Designing a minibinder against Spore-associated protein A

The site on Spore-associated protein A poses a mixed chemical problem. Its strands display aromatic and aliphatic side chains beside charged ones, and the neighbouring loops expose amides and backbone groups. A helical binder has to cover the greasy surface while offering partners to any polar groups it takes away from water.

Target sequence: MSRLRTAVRAAASVSVLTAAVLTAPQAVAAEQPAPVAAAANVCGTGYTLRKAIPLPLGTDPGERLATLFAYENGGKGCVILDNNVGRSRYMFVQVCKVGGTSCDKNSGNFSEYAGPVYVSGFACAPVTAKMGTSSSSLYIDYKSDYVFPCG

Starting binder, 91 residues: GMSPMEILEYYYEKLSNAKSLEEFIEYGEELIEALREKGVDPKKIERIEKLHEAAVKRVRRMMKKGRKAVIRKIKRQALMLYYLTMQILKE

Co-folded model of the target and the binder:
């Protein structure tokens, strides 16, 4: 069994161990957005995963060279492009408000990921992700208005 | 028993906190076995296995970059595996 059982003593233990374990109502609730809060993301506190898109599309999943991660925090959005090659590559990630008028972007040669980039309102926000051996030799050139909810 | 989604949430925590490639492999195999025991469609299991295999390869590629890079990659691959497995289970 898990050790969270053993810290049960702490009364002021709003501690992980007392409440969380067996009575987590979220297991009873209808399907909710991914429950993994900021603990596993680079976007910072309050951001939770909205979508993960391995790229490029239409290729063997084991050969996909990047993963686009999109996070949300209330109405705000955050995007990174994760490098699955394990070596430095040209990478570009951008998110804009709907209509493309207010953009945040990050590009360069990265071995881990590009971003994070942020948008203050994610509805219908266009997202662009590029990766290649250089900015003029791309094997990923992805753009979508539907990475975040559009409605 | 735990539902498939509860199983996934339980193993996401383990995968995300894996301290090595070896633990990441082991926890993914345990997830897949638990889902199989719960009666998840074999075709869905096969797809989840392929996602885990891809994640393992990506983590392995980071070993040259040092332990901290491996741990950071583990966390992102755990997140990818969680999201995509959740989508498969919902189908």
């Amino acid at each position: 069994m898990s050790r969270l059982r053993t810290a049960v003593r702490a009364a002021a233990s709003v501690s992980v161990l007392t409440a969380a374990v067996l009575t987590a109502p979220q297991a009873v609730a209808a399907e909710q957005p991914a429950p993994v809060a900021a603990a596993a993301n680079v976007c910072g506190t309050g951001y939770t995963l909205r979508k993960a898109i391995p790229l490029p599309l239409g290729t063997d999943p084991g050969e996909r060279l990047a993963t686009l991660f999109a996070y949300e925090n209330g109405g705000k959005g955050c995007v990174i492009l994760d490098n699955n090659v394990g070596r430095s590559r040209y990478m570009f990630v951008q998110v804009c408000k709907v209509g493309g008028t207010s953009c945040d972007k990050n590009s360069g040669n990265f071995s881990e990921y590009a971003g994070p980039v942020y948008v203050s309102g994610f509805a219908c926000a266009p997202v662009t992700a590029k990766m290649g051996t250089s900015s003029s030799s791309l094997y990923i050139d992805y753009k979508s208005d539907y990475v975040f909810p559009c409605g | 028993g735990m539902s498939p989604m509860e199983i996934l949430e339980y193993y996401y925590e383990k995968l995300s906190n894996a301290k090595s490639l070896e633990e990441f492999i082991e926890y993914g195999e345990e997830l897949i076995e638990a889902l199989r025991e719960k009666g998840v469609d074999p075709k869905k299991i096969e797809r989840i296995e392929k996602l885990h295999e891809a994640a393992v390869k990506r983590v392995r590629r980071m070993m040259k970059k040092g332990r901290k890079a491996v741990i950071r990659k583990i966390k992102r691959q755990a997140l990818m595996l969680y999201y995509l497995t959740m989508q498969i289970l919902k189908e």

All structures and binding outcomes here come from computation, and none is measured. Each variant makes one swap in the current lead, the best design so far, which at first is the starting binder.

1. What does K73H do in the binder's helix 4? Prediction: binding is greatly reduced. Lys73 forms a salt bridge with the target's Asp82 and hydrogen bonds to its Asn84 and the backbone of its Asn83. Histidine is shorter and mostly neutral, so it probably cannot fill that role, though the variant cannot be placed reliably enough to tell.

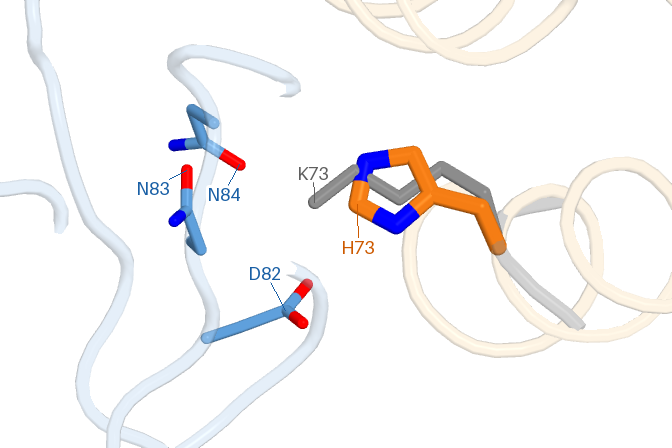
K73H is overlaid on the earlier pose, with the old side chain gray, the new one orange, and target Asp82, Asn83 and Asn84 blue. Dashes in these pictures mark polar contacts in a single prediction; the text goes by what most predictions agree on, which may be fewer bonds.

2. How does K73L fare at the same position? Prediction: the variant is expected to be a far weaker binder. Again no trustworthy arrangement emerges. Leucine's side chain has neither charge nor a hydrogen-bond donor, and both results suggest that this polar spot needs lysine's reach and positive tip. Lys73 stays.

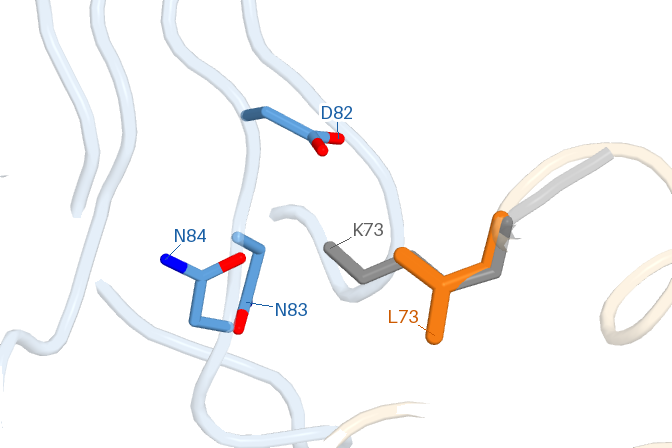
K73L is overlaid on the earlier pose beside target Asp82, Asn83 and Asn84.

3. What follows from Y82V, further along helix 4? Prediction: binding is about unchanged, and the swap is not kept. The binder's Tyr82 only grazes target Ala34, and valine finds no lasting partner. The binder shifts and its Tyr12 leaves target Val36, so neither contact appears essential.

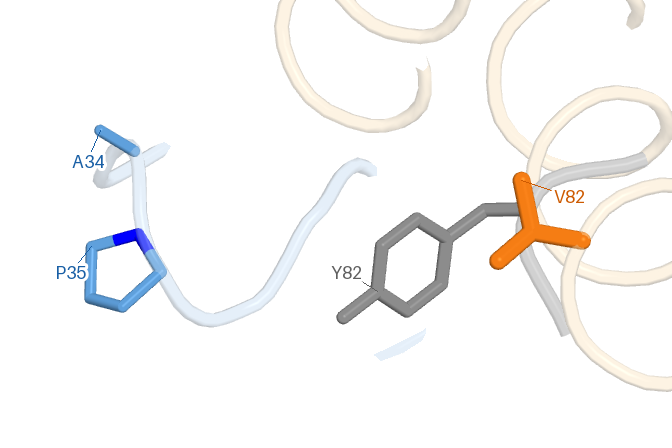
Y82V is shown with target Ala34 and Pro35.

4. What is the effect of K65S in helix 3? Prediction: binding is improved, and this variant becomes the current lead. Lys65 merely brushes target Gly86 and Ser111, while serine makes no persistent contact and the binder settles differently. Removing a long, charged side chain with no good partner may ease the fit, but the contacts do not establish a cause.

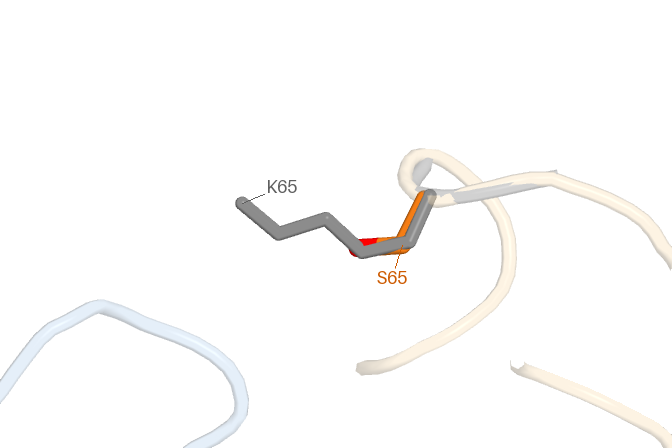
K65S is shown in the new pose, with no target residue near enough to draw.

5. How does R76M in helix 4 compare? Prediction: it is inferior by the score and is set aside. Arg76 lies against the target's Phe69, Asp82 and Tyr113 and forms salt bridges with its Asp82 and Glu112. Methionine still touches Phe69 and Asp82 but cannot pair with a charge. As the binder moves, its Met62 meets target Glu112 and its Arg72 meets target Tyr113, while its Lys73 loses the hydrogen bond to target Asn84.

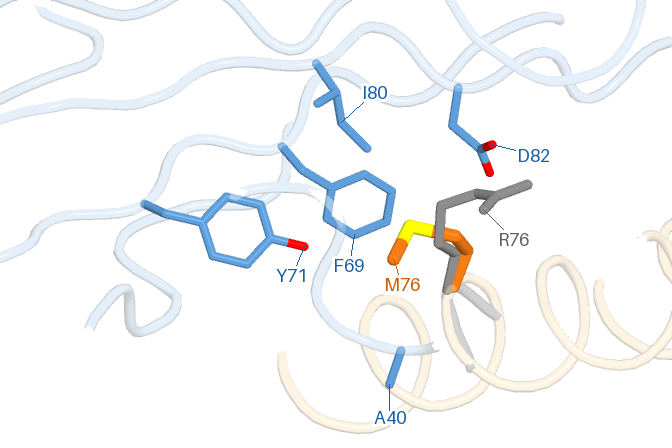
R76M is shown with target Phe69, Tyr71, Ile80 and Asp82.

6. What about a small amide there, R76N? Prediction: binding is much weaker, so Arg76 remains. Asparagine contacts target Phe69 and Asp82 and hydrogen bonds to the latter, but the salt bridges disappear. In the shifted complex, binder Arg72 again reaches target Tyr113, and binder Lys73 again loses its bond to target Asn84.

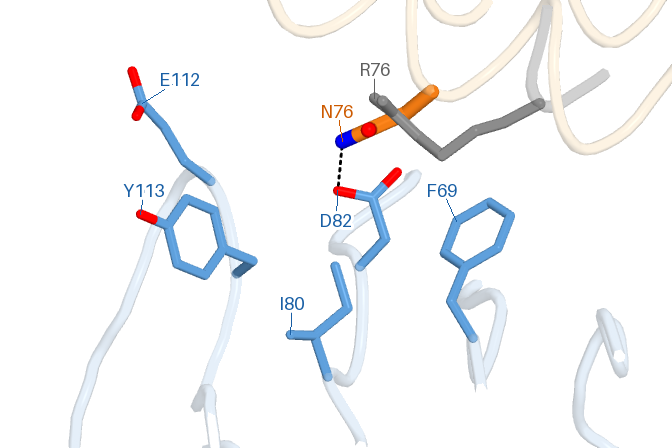
R76N appears among target Phe69, Asp82, Glu112 and Tyr113.

7. What happens with M62Y in helix 3? Prediction: the variant is expected to be a stronger binder, and it becomes the current lead, retaining Ser65. Met62 only skims the target's Gly86, Ser111 and Glu112. With the binder repositioned, tyrosine rests on target Gly86 and hydrogen bonds to the backbones of target Asn83, Gly86 and Ser111, as well as the Asn83 side chain. A flat ring plausibly suits the backbone that glycine leaves exposed.

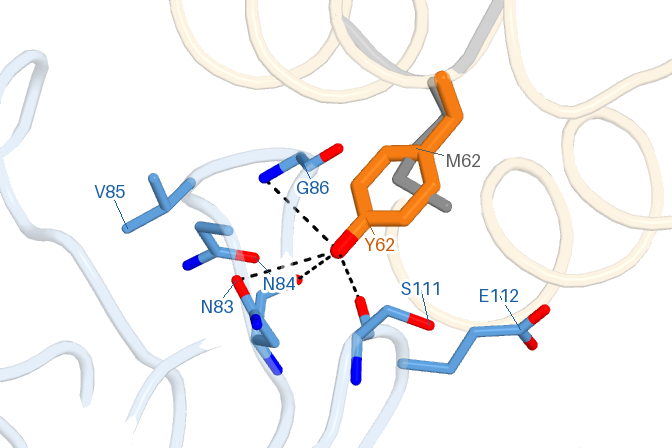
M62Y is shown with target Asn83, Gly86, Ser111 and Glu112.

8. What does R76S do in this new background? Prediction: the swap is predicted to be harmless, though it is not adopted. Serine touches target Phe69 and hydrogen bonds to target Asp82, giving up arginine's salt bridges. The binder shifts, its Lys73 loses the bond to target Asn84, and its Tyr62 gains contact with that residue. This new packing may compensate, but in any case the salt bridges are not always required.

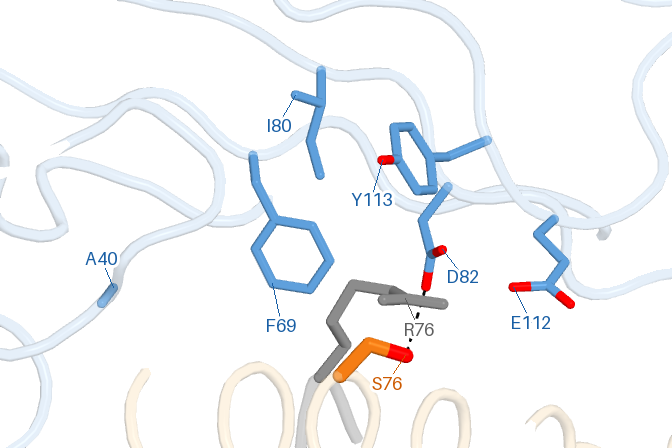
R76S is drawn with target Phe69, Asp82, Glu112 and Tyr113.

9. And the longer amide, R76Q? Prediction: it is far inferior by the score, and the current lead stands. Glutamine lies against target Phe69 and Asp82 and bonds to the backbone of target Ala40. Elsewhere, binder Lys57 pairs with target Glu63, and binder Arg72 leans on target Glu112. Arginine's salt bridges are lost, but serine loses them too, so the contacts leave the difference unexplained.

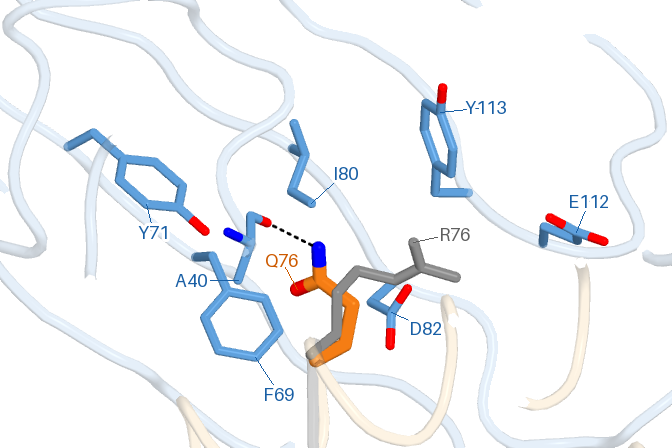
R76Q is shown with target Ala40, Phe69, Asp82 and Glu112.

10. How does Y83V, late in helix 4, turn out? Prediction: the swap is predicted to be very harmful and is dropped. Tyr83 spans Leu49, Lys51 and Ala52 on a target strand. Valine keeps Leu49 and Ala52 but misses Lys51, and the binder moves. The broad ring probably covers this strand in a way that a short, branched side chain cannot.

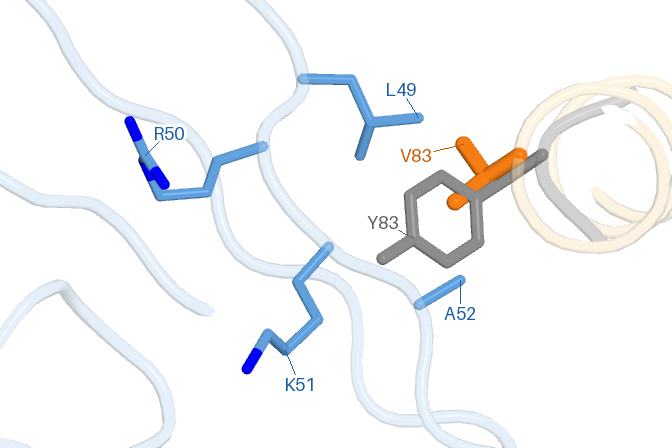
Y83V appears beside target Leu49, Arg50, Lys51 and Ala52.

11. What comes of Y62S in helix 3? Prediction: binding is reduced, so Tyr62 stays. Serine holds none of tyrosine's contacts with target Asn83, Gly86 and Ser111, although the shifted binder brings its Arg72 against target Glu112. A hydroxyl on so short a side chain apparently cannot bridge the gap.

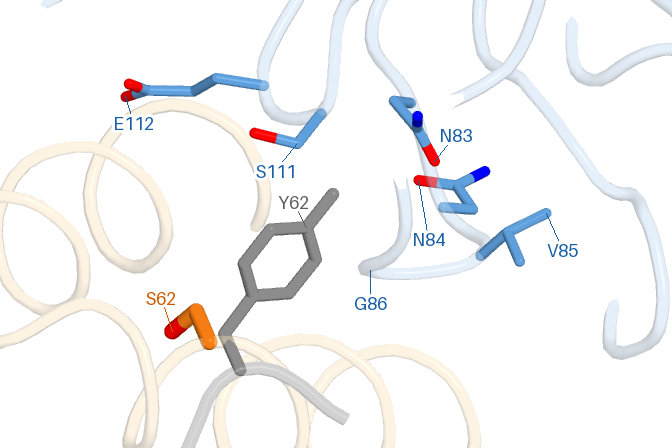
Y62S is shown with target Asn83, Gly86 and Ser111.

12. What does E9M do over in helix 1? Prediction: binding is essentially unchanged, as is the current lead. Neither glutamate nor methionine engages the target consistently. The binder shifts and its Tyr82 meets target Pro33, with no evident benefit.

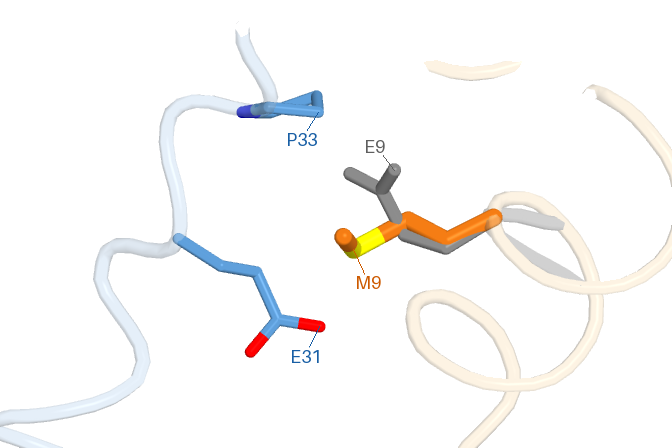
E9M is drawn with target Glu31 and Pro33.

13. How does Y62F, which removes the ring's hydroxyl, compare? Prediction: it is about level by the score, and Tyr62 is retained. Phenylalanine loses the hydrogen bonds but, in an adjusted pose, sits against target Gly86 and Glu112. Since methionine and serine both rank below tyrosine, the aromatic ring seems to matter more than those bonds.

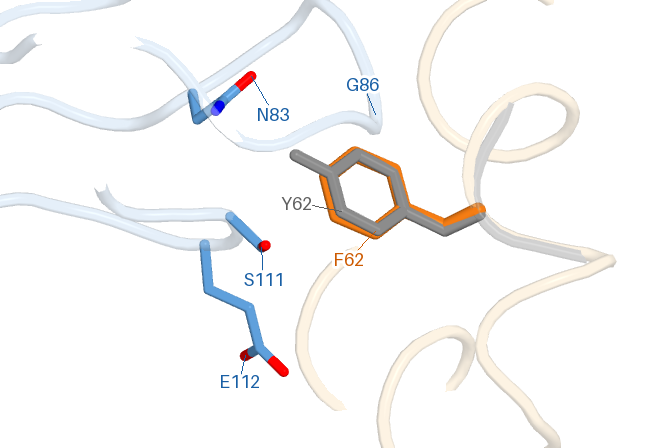
Y62F is shown with target Asn83, Gly86, Ser111 and Glu112.

14. What about reversing a charge in helix 1 with E9K? Prediction: the swap is predicted to be harmless, but it is not carried forward. Lysine, like glutamate, has no stable target contact. This position accepts negative, neutral and positive side chains, as might be expected outside the interface.

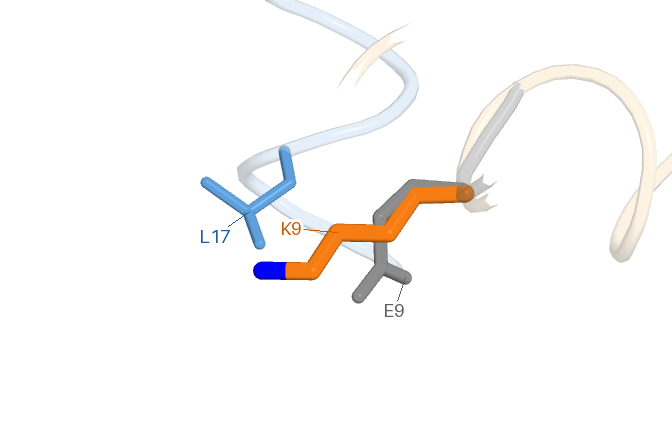
E9K appears with target Leu17.

15. What does the same reversal do one turn along, in E13K? Prediction: binding stays much the same, and the current lead holds. Binder Glu13 has only a glancing contact with target Val36, and lysine keeps none. No salt bridge to the target is made or broken.

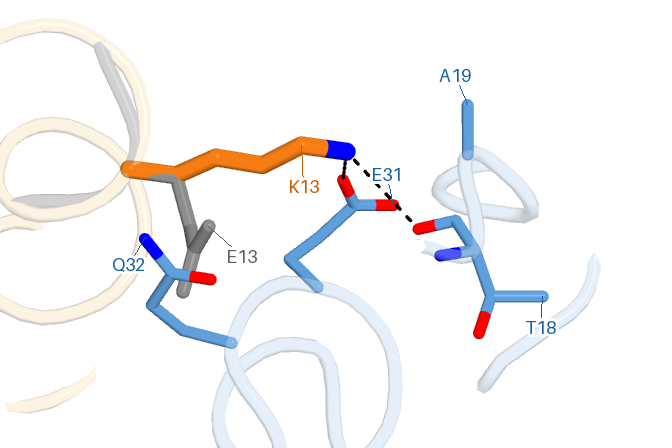
E13K is shown with target Thr18, Ala19, Glu31 and Gln32.

16. How does S65Y in helix 3 fare? Prediction: the variant is expected to bind about equally well, so Ser65 remains. Serine scarcely reaches target Gly86, whereas tyrosine rests on it and hydrogen bonds to its backbone. Binder Lys64 also bonds to that backbone but comes close to target Arg87. Repulsion between these positive charges may offset the added contacts.

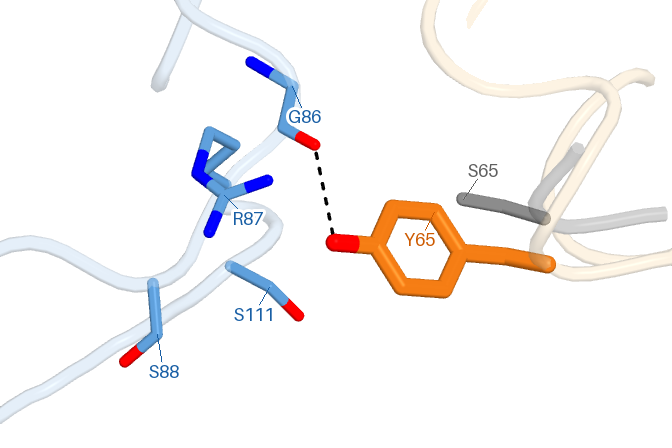
S65Y is drawn with target Gly86, Arg87, Ser88 and Ser111.

17. What results from R58N, also in helix 3? Prediction: the swap is predicted to be helpful, and the variant becomes the current lead. Arg58 hydrogen bonds to the backbones of target Pro61 and Arg64 and touches target Asn84. Asparagine keeps only the Asn84 contact, but the binder resettles, with its Leu51 and Ala54 against target Pro61 and its Met80 against target Thr67. The shorter side chain may permit packing worth more than the lost bonds.

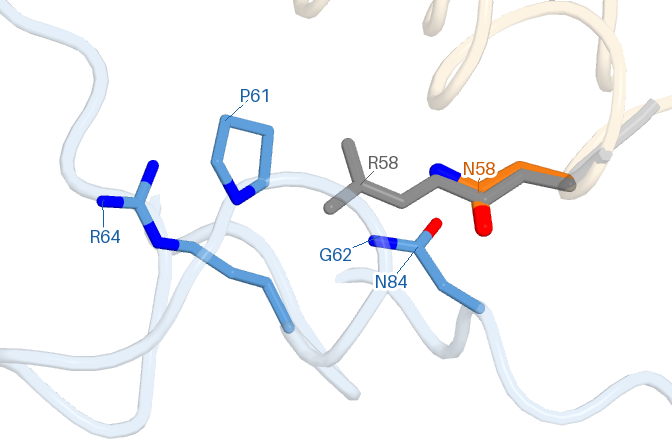
R58N is shown with target Pro61, Gly62, Arg64 and Asn84.

18. What is the effect of K75Q in helix 4? Prediction: binding is about unchanged, and the swap is left out. Lys75 lies against target Ala40, while glutamine just brushes target Ala38. The binder shifts, and its Tyr62 loses hydrogen bonds to the target's Asn83 side chain and Gly86 backbone, a further sign that these may contribute little.

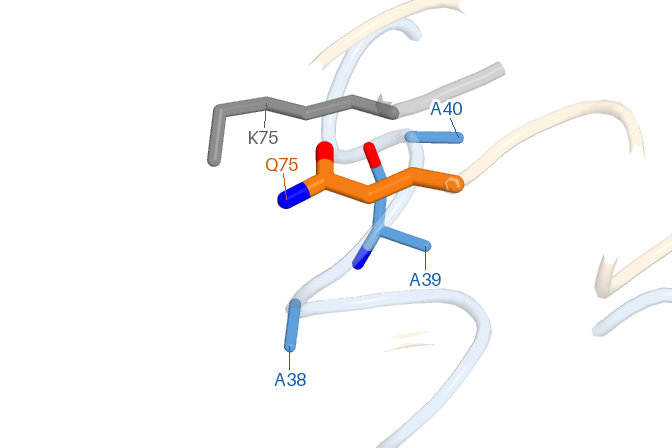
K75Q appears beside target Ala38, Ala39 and Ala40.

The best design overall is variant 17, which carries K65S, M62Y and R58N. It is expected to be a far stronger binder than the start, and its interface is modelled with confidence.

Final sequence: GMSPMEILEYYYEKLSNAKSLEEFIEYGEELIEALREKGVDPKKIERIEKLHEAAVKNVRRYMKSGRKAVIRKIKRQALMLYYLTMQILKE

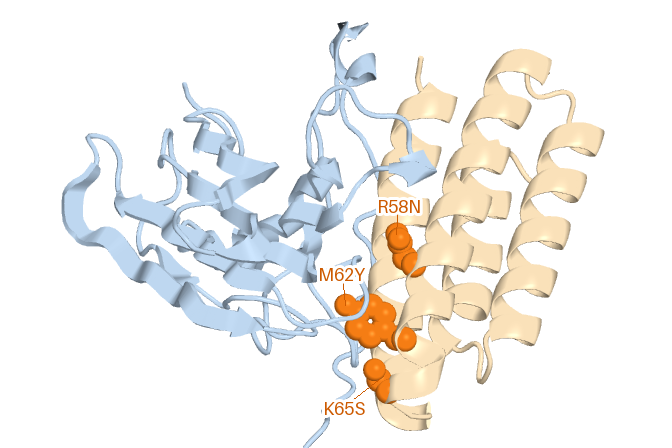
The whole final complex shows the target in pale blue and the binder in pale orange, with the side chains from R58N, M62Y and K65S as orange spheres.

On helix 4, the predictions favor a lysine at binder position 73, facing target Asp82, Asn83 and Asn84, and a broad ring at position 83, covering the target strand from Leu49 to Ala52. Arginine is the best-supported choice at position 76, between target Asp82 and Glu112, although serine is tolerated in the one background tried. Binder Leu79, Met80 and Leu84 add nonpolar contacts around target Phe69 and Pro54, but no swap tests their importance.

On helix 3, the predictions favor an aromatic ring at position 62 against target Gly86, asparagine over arginine at 58, and serine or tyrosine in place of lysine at 65. Binder positions 9, 13, 75 and 82 are indifferent to the swaps tried. The choices to avoid, by these predictions, are histidine or leucine at 73, methionine or either amide at 76, valine at 83 and serine at 62.